Mutating a nanobody against the phosphohistidine phosphatase SixA

The target is SixA from a Gammaproteobacteria bacterium: MKLYVLRHGAAEPLALSDAARRLTPRGEAEVRAVALACAQRLAGLQRIVTSPYQRARQTAAELMRTLNFAGELLVEAALTPAGDAGQVATLIDALGGETLLVSHQPLVGELLCYLTDREDLASMDTANLAALDITACARGGARLLWLQRPPG

The starting nanobody, numbered sequentially along its chain: QVQLQESGGGLVQTGGSLRLSCKASGRTFSIALMAWSRQAPGKQREFVASINPLVDYEYYSGSVKGRFTVSRDNAKETVYLQMNDLKPEDSAVYYCAASERAVVTPGTVRADYWGRGTQVTVSS

The predicted pose of the binder on its target:
Amino acid sequence: MKLYVLRHGAAEPLALSDAARRLTPRGEAEVRAVALACAQRLAGLQRIVTSPYQRARQTAAELMRTLNFAGELLVEAALTPAGDAGQVATLIDALGGETLLVSHQPLVGELLCYLTDREDLASMDTANLAALDITACARGGARLLWLQRPPG
Amino acid sequence: QVQLQESGGGLVQTGGSLRLSCKASGRTFSIALMAWSRQAPGKQREFVASINPLVDYEYYSGSVKGRFTVSRDNAKETVYLQMNDLKPEDSAVYYCAASERAVVTPGTVRADYWGRGTQVTVSS
Repeated sequence: MKLYVLRHGAAEPLALSDAARRLTPRGEAEVRAVALACAQRLAGLQRIVTSPYQRARQTAAELMRTLNFAGELLVEAALTPAGDAGQVATLIDALGGETLLVSHQPLVGELLCYLTDREDLASMDTANLAALDITACARGGARLLWLQRPPG
Repeated sequence: QVQLQESGGGLVQTGGSLRLSCKASGRTFSIALMAWSRQAPGKQREFVASINPLVDYEYYSGSVKGRFTVSRDNAKETVYLQMNDLKPEDSAVYYCAASERAVVTPGTVRADYWGRGTQVTVSS
């Protein structure tokens, strides 16, 4: 089973709250570029699950628009920056099917490290997209297939 | 719990334009997925367009992309379908639809609530 983990695009540093911070134009462009580069590899995608934070929702929208995505979209508080990797793994297991998560550091790094049992995967820059092959939704139950950074 | 009322249908010549409206009332309009579907006589209902308020994502069927635009006005609790460059094959009863769930499935004709429909007829 394939799982994709996307860190939101570059965001404005200031807003009325952290949850309200929006993508920059550069962040939008980077997400669009990553989506285009991965379009064939994402062709089987069934579901996108995003954090409720504005920058994650904007990232999901840019991804969906670029891919002309027609699958399911969920909004889950479990994907906020303070989320727990183990709880996210439980959510993925319950959902089933090929899923892309849009989330934040430190959670995306913690999740990659948890699922692969590898400490060297903690670093995820904005608009980075990791693909995992999941055999179990538990510590060490996945392997990294590839990591895509924004081209250019 | 959500009630939908379509308007704006009518007779128009090929190449013409119409704007459909769907006024929604009931629970939280601002979080509902809103969609347009259509059904021509003797055919199955088909998806036209949808708009997701959670991510501001508009999705169109291939047959209408580039010609139709879906939009929302949250203050008026209304969804619009602007139809340009109309063709005879666009003739159908157009239905407004809504789904309350956070789960969004653009491109389908499944929804929790449906309006009664409004007729669009495009003459040659």

All structures and effects described here come from computational prediction, and none has been confirmed by experiment.

The first step makes Leu54→Gln/Tyr57→Val in the nanobody's CDR2, and predicted binding is reduced. In the starting design, Leu54 rests against target Val75 and makes a backbone hydrogen bond to target Arg57. Binder Tyr57 lies against target Met64 and Arg65 and hydrogen bonds to the backbone of Met64 and Phe69. The variant cannot be placed reliably, perhaps because valine lacks tyrosine's reach and hydroxyl. The starting design remains the running best.

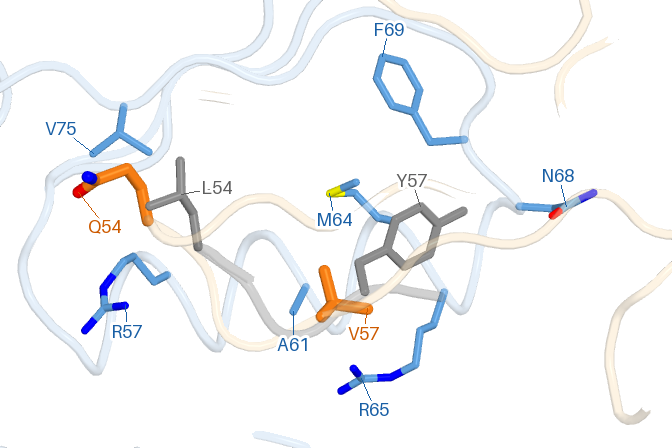
Leu54→Gln/Tyr57→Val, with old side chains in gray, new ones in orange and target residues, including Met64, Arg65 and Val75, in blue. Throughout, dashed lines are the polar contacts of just the one model drawn; the description keeps to bonds found in a majority of the models.

Leu54→Glu/Val104→Phe, in CDR2 and CDR3, gives a predicted gain and becomes the running best. Glu54 keeps the contacts that leucine made. Val104 only grazed target Gly71, whereas Phe104 settles against target Met64 and Leu73 and forms a main-chain hydrogen bond with Leu73. A larger aromatic side chain covering these hydrophobic residues is a plausible cause, although neither mutation is tested alone.

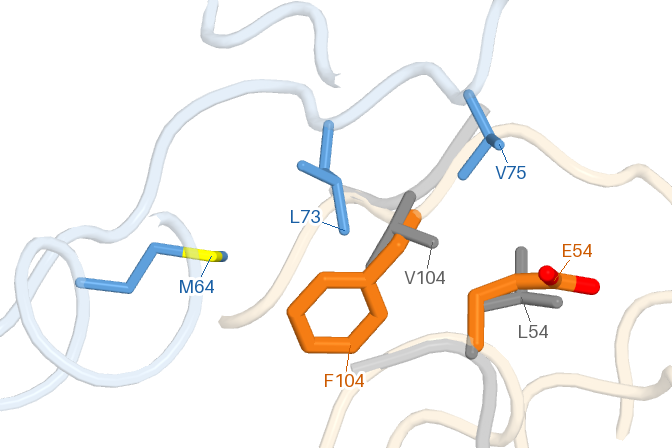
Leu54→Glu/Val104→Phe with target Met64, Leu73 and Val75.

With Asn52→Thr/Pro53→Asp in CDR2 and Glu100→Lys in CDR3, predicted binding is greatly improved, and all three are carried forward. Position 52 still only brushes target Leu73, and the other two make no lasting contact. The differences appear elsewhere: binder Asp56 forms a salt bridge with target Arg65, binder Arg101 forms another with target Glu72, and binder Val55 reaches target Met64, while binder Pro106 eases off target Ala70. The mutations may act indirectly, by adjusting how the loops sit.

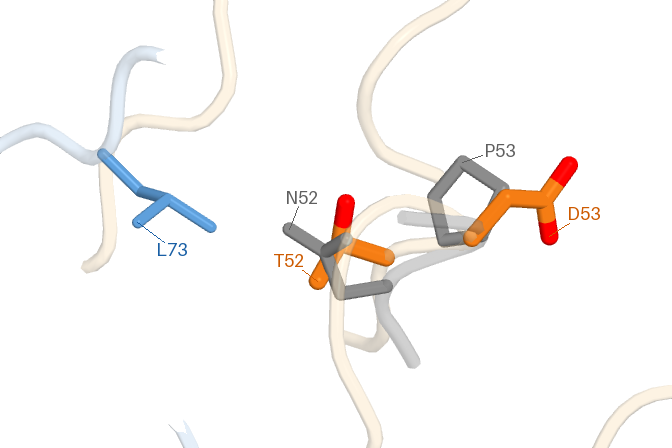
Asn52→Thr/Pro53→Asp with target Leu73.

Glu54→Tyr/Asp56→Tyr/Tyr57→Arg, all in CDR2, brings a large predicted loss against this new running best. No dependable arrangement of the complex emerges, so only the old contacts offer clues. Tyrosine at 56 cannot keep the salt bridge to target Arg65, and arginine at binder position 57 puts a positive charge where a ring lay against that same positive residue. Both changes probably suit this patch poorly.

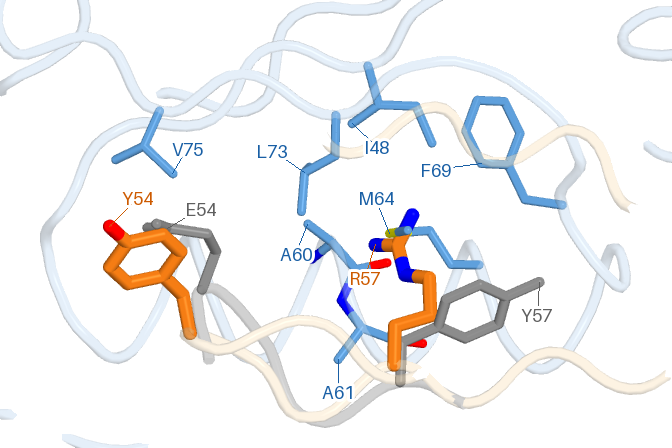
Glu54→Tyr/Tyr57→Arg overlaid on the earlier design's pose, with target Met64, Phe69, Leu73 and Val75.

Ser99→Ala/Thr108→Asn/Arg110→Pro in CDR3 leaves predicted binding essentially unchanged, and the running best stays. None of these positions engages the target consistently before or after, which may be why even a proline is tolerated.

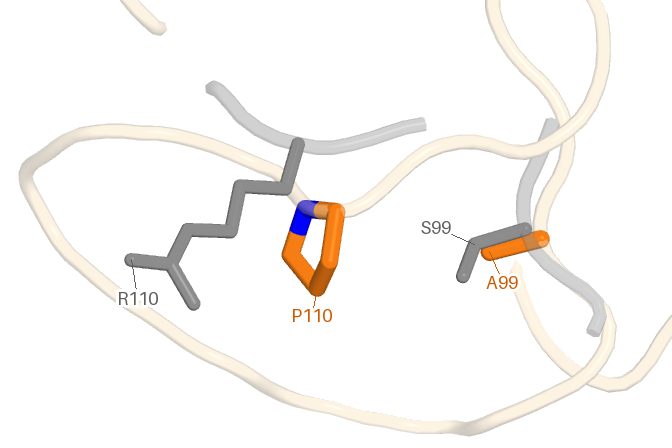
Ser99→Ala/Arg110→Pro, with no target residue close enough to draw.

Val103→Ile/Phe104→Asn, also in CDR3, is predicted to weaken binding greatly. Ile103 stays against target Glu72 and adds target Leu74. Asn104 makes a main-chain hydrogen bond to target Leu73, where Phe104 in the running best bonds to Gly71, but the ring's contact with target Met64 is gone. CDR2 suffers too: Val55 leaves target Met64, Tyr57 no longer lies against target Phe69, and Asp56 loses its salt bridge. A small polar residue at 104 may undo a hydrophobic cluster that both loops share.

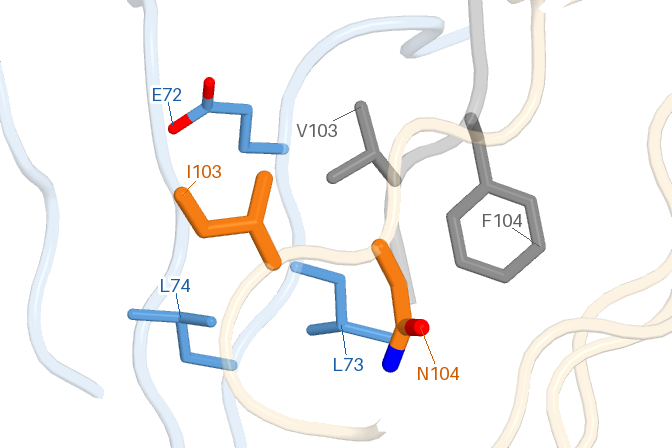
Val103→Ile/Phe104→Asn, with the old binder overlaid on the new pose, beside target Glu72, Leu73 and Leu74.

The next step, Thr52→Ile/Val55→Met/Ala102→Ser in CDR2 and CDR3, gives a large predicted loss. Val55 nestled among target Arg57, Ala61, Met64 and Leu73. The longer methionine picks up target Thr50 and Ala60 but gives up Met64, and the nanobody shifts. Ser102 lacks alanine's main-chain hydrogen bond to target Leu73, and Ile52 remains marginal. Binder Phe104 gains contact with Leu73 and binder Tyr57 a bond to the Met64 backbone, but the Asp56 salt bridge and the packing against target Val75 and Phe69 disappear. Methionine may be too long to fit without displacing its neighbours.

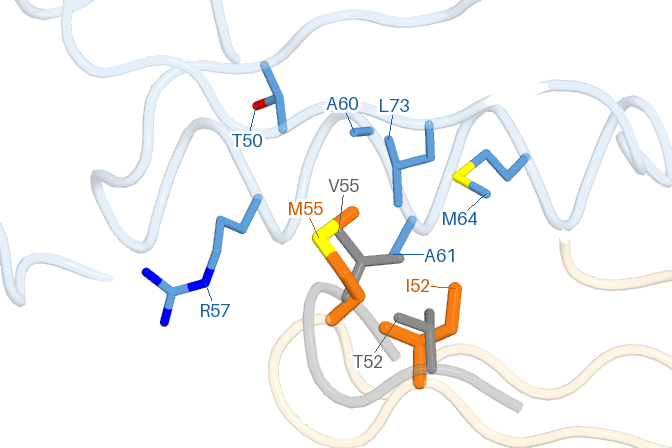
Thr52→Ile/Val55→Met with target Thr50, Arg57, Ala60, Ala61, Met64 and Leu73.

Ser99→Ala/Thr108→Asn is then tried with Arg110 left in place, and predicted binding is about the same. Both CDR3 positions again lack any stable contact with the target, and the pair is not kept.

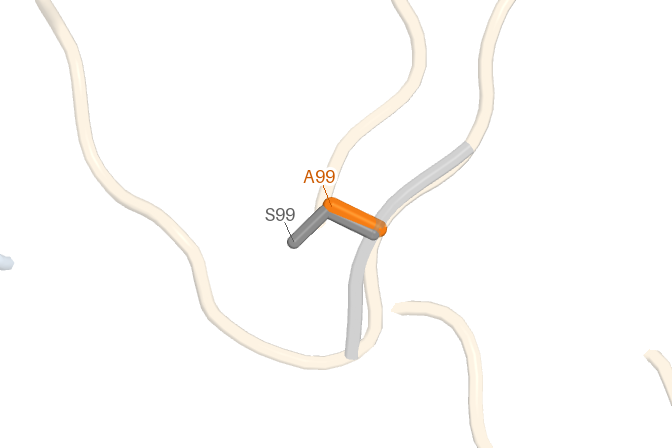
Ser99→Ala, with no target residue within drawing range.

After Glu54→Gln/Asp56→Glu/Pro106→Met, predicted binding is sharply reduced. The variant's placement is uncertain, so its contacts cannot explain the result. Glu56 keeps the charge that paired with target Arg65, but its extra length may spoil the geometry. Removing the charge at 54, or the rigid CDR3 proline near target Ala70, could matter as much.

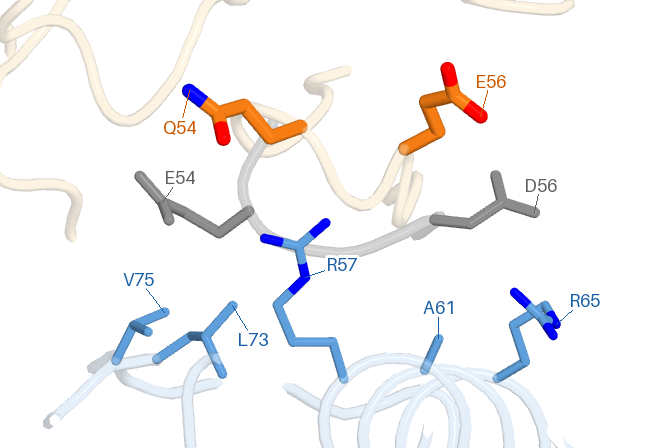
Glu54→Gln/Asp56→Glu overlaid on the earlier design's pose, with target Arg57, Arg65 and Val75.

Thr52→Trp/Glu54→Tyr puts two aromatic residues into CDR2 and produces a large predicted loss. Locally, contact grows: Trp52 leans on target Leu73, and Tyr54 keeps glutamate's contacts while also lying along target Arg57. In CDR3, Val103 reaches target Leu74 and Phe104 engages target Leu73. However, binder Val55 parts from target Arg57, binder Tyr57 stops packing against target Phe69, and the Asp56 salt bridge breaks. The added bulk seems to cost more at the centre of the interface than it gains around it.

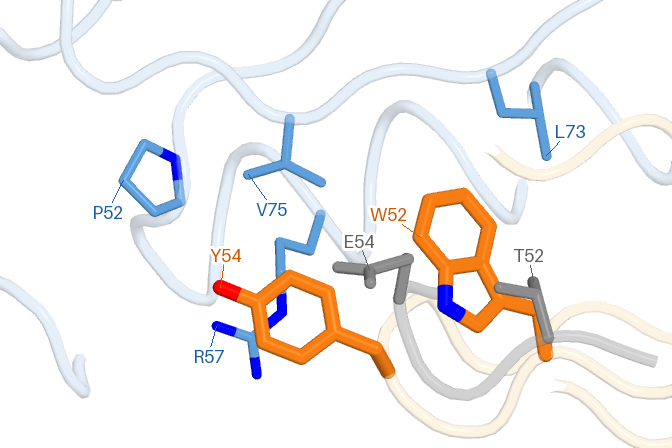
Thr52→Trp/Glu54→Tyr with target Pro52, Arg57, Leu73 and Val75.

Val103→Ile/Pro106→Tyr in CDR3 is predicted to weaken binding severely. Val103 sat against target Glu72 and Pro106 skimmed target Ala70, while the variant finds no well-defined position. Proline may help hold the loop's shape, but Ile103 also featured in an earlier loss, so either mutation could be responsible.

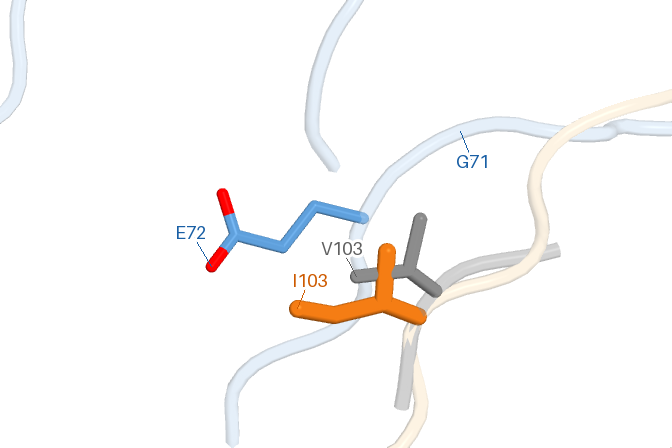
Val103→Ile with target Gly71 and Glu72.

For Thr52→Ile/Tyr59→Asp in CDR2, predicted binding is greatly reduced. The ring of Tyr59 covered the target loop of Asn68, Phe69 and Ala70, which a short, charged aspartate is unlikely to do. The new complex is too uncertain to confirm this, and Ile52, near target Leu73, may contribute.

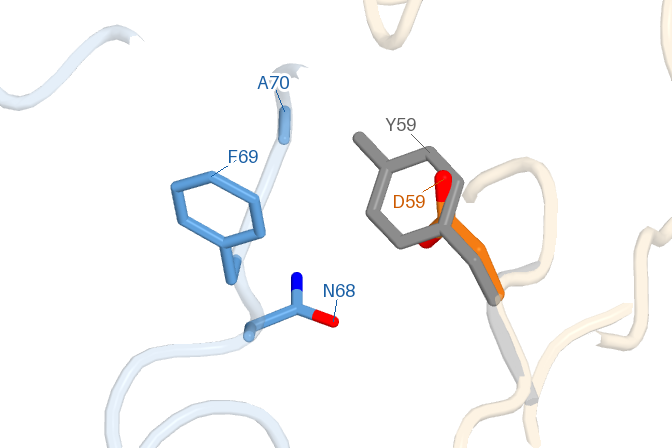
Tyr59→Asp overlaid on the earlier design's pose, with target Asn68, Phe69 and Ala70.

Asp56→Tyr/Phe104→Met/Pro106→Ile alters both loops, and the result is a large predicted loss with no trustworthy binding geometry. It removes the acidic partner of target Arg65, swaps the ring on target Met64 for a flexible chain, and replaces the proline. Methionine is still hydrophobic, but whether it would serve at 104 cannot be judged in this company.

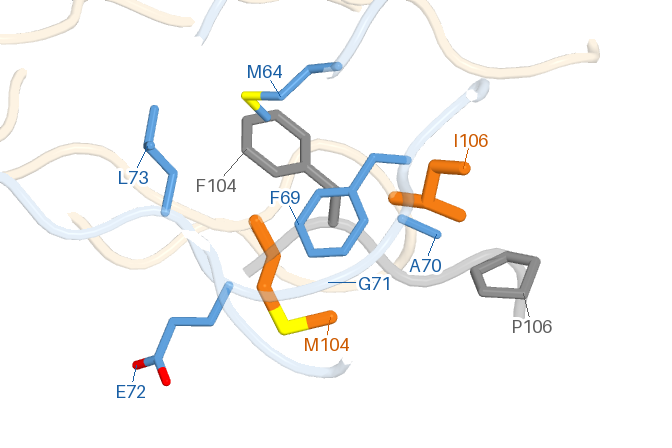
Phe104→Met/Pro106→Ile with target Met64 and the stretch from Phe69 to Leu73.

Val55→Gln/Tyr57→Arg/Phe104→Met is predicted to make binding much weaker. All three original side chains converge on target Met64, and the variant has no reliable fit to the target. A polar glutamine and a charged arginine are probably poor substitutes in this largely nonpolar cluster, especially with target Arg57 and Arg65 alongside.

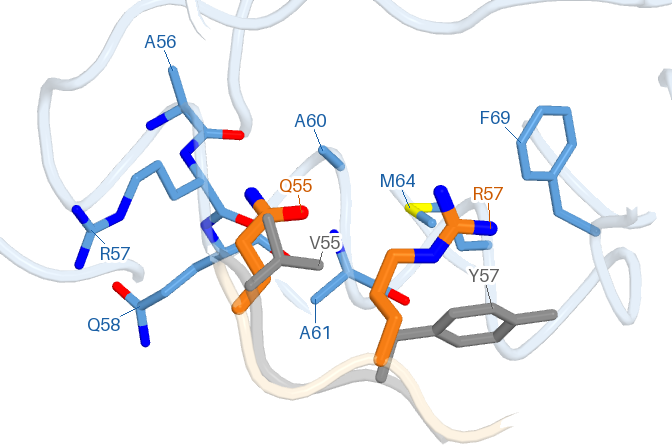
Val55→Gln/Tyr57→Arg overlaid on the earlier design's pose, with target Arg57, Ala61, Met64 and Phe69.

Ala32→Lys/Ser99→Ala/Arg110→Pro, in CDR1 and CDR3, is predicted to strengthen binding and becomes the running best. None of the three holds a contact with the target before or after, so contacts do not explain the gain. Ala99 and Pro110 appeared earlier in a neutral step, which points tentatively to Lys32, though it is never tested alone.

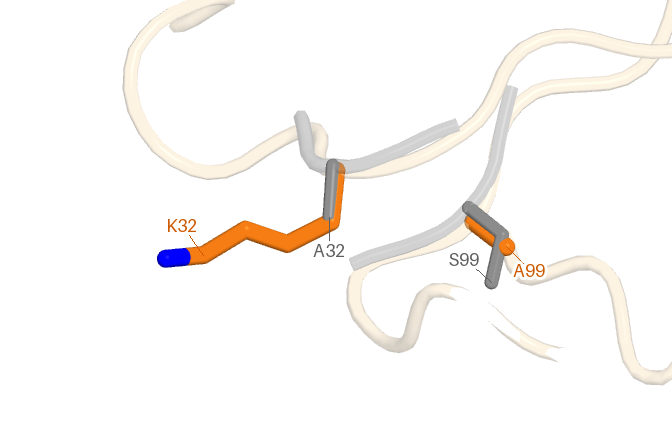
Ala32→Lys/Ser99→Ala, with no target residue near enough to show.

The best design overall carries Ala32→Lys/Asn52→Thr/Pro53→Asp/Leu54→Glu/Ser99→Ala/Glu100→Lys/Val104→Phe/Arg110→Pro, with a large predicted gain over the start and a confidently modelled interface. Its sequence is: QVQLQESGGGLVQTGGSLRLSCKASGRTFSIKLMAWSRQAPGKQREFVASITDEVDYEYYSGSVKGRFTVSRDNAKETVYLQMNDLKPEDSAVYYCAAAKRAVFTPGTVPADYWGRGTQVTVSS

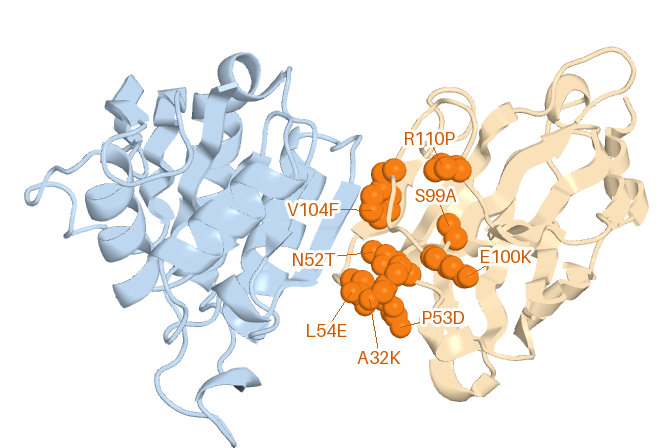
The whole final complex, with the target in pale blue, the binder in pale orange and side chains that differ from the start as orange spheres.

On this target, the predictions favor a hydrophobic cluster around Met64, made of a compact valine at binder position 55 and aromatic rings at 57 and 104, with binder Tyr59 covering the target's Asn68 to Ala70 loop. They favor complementary charges beside it, with binder Asp56 facing target Arg65 and binder Arg101 facing target Glu72, against which binder Val103 also rests. Binder Glu54, Ala102 and Phe104 add backbone hydrogen bonds to target Arg57, Leu73 and Gly71 respectively, and the nanobody's framework Lys65 hydrogen bonds to target Asn68.

The predictions disfavor combinations that put bulky residues at binder positions 52 and 54, lengthen 55, remove the rings at 57, 59 or 104, or replace Asp56, Val103 or Pro106, although none of these mutations is tested singly. Extra contacts do not pay off in any variant that loses the Asp56 salt bridge and the packing of Tyr57 against target Phe69. Loop positions with little or no target contact are worth varying, since predicted gains also arise there while the contacting side chains stay the same.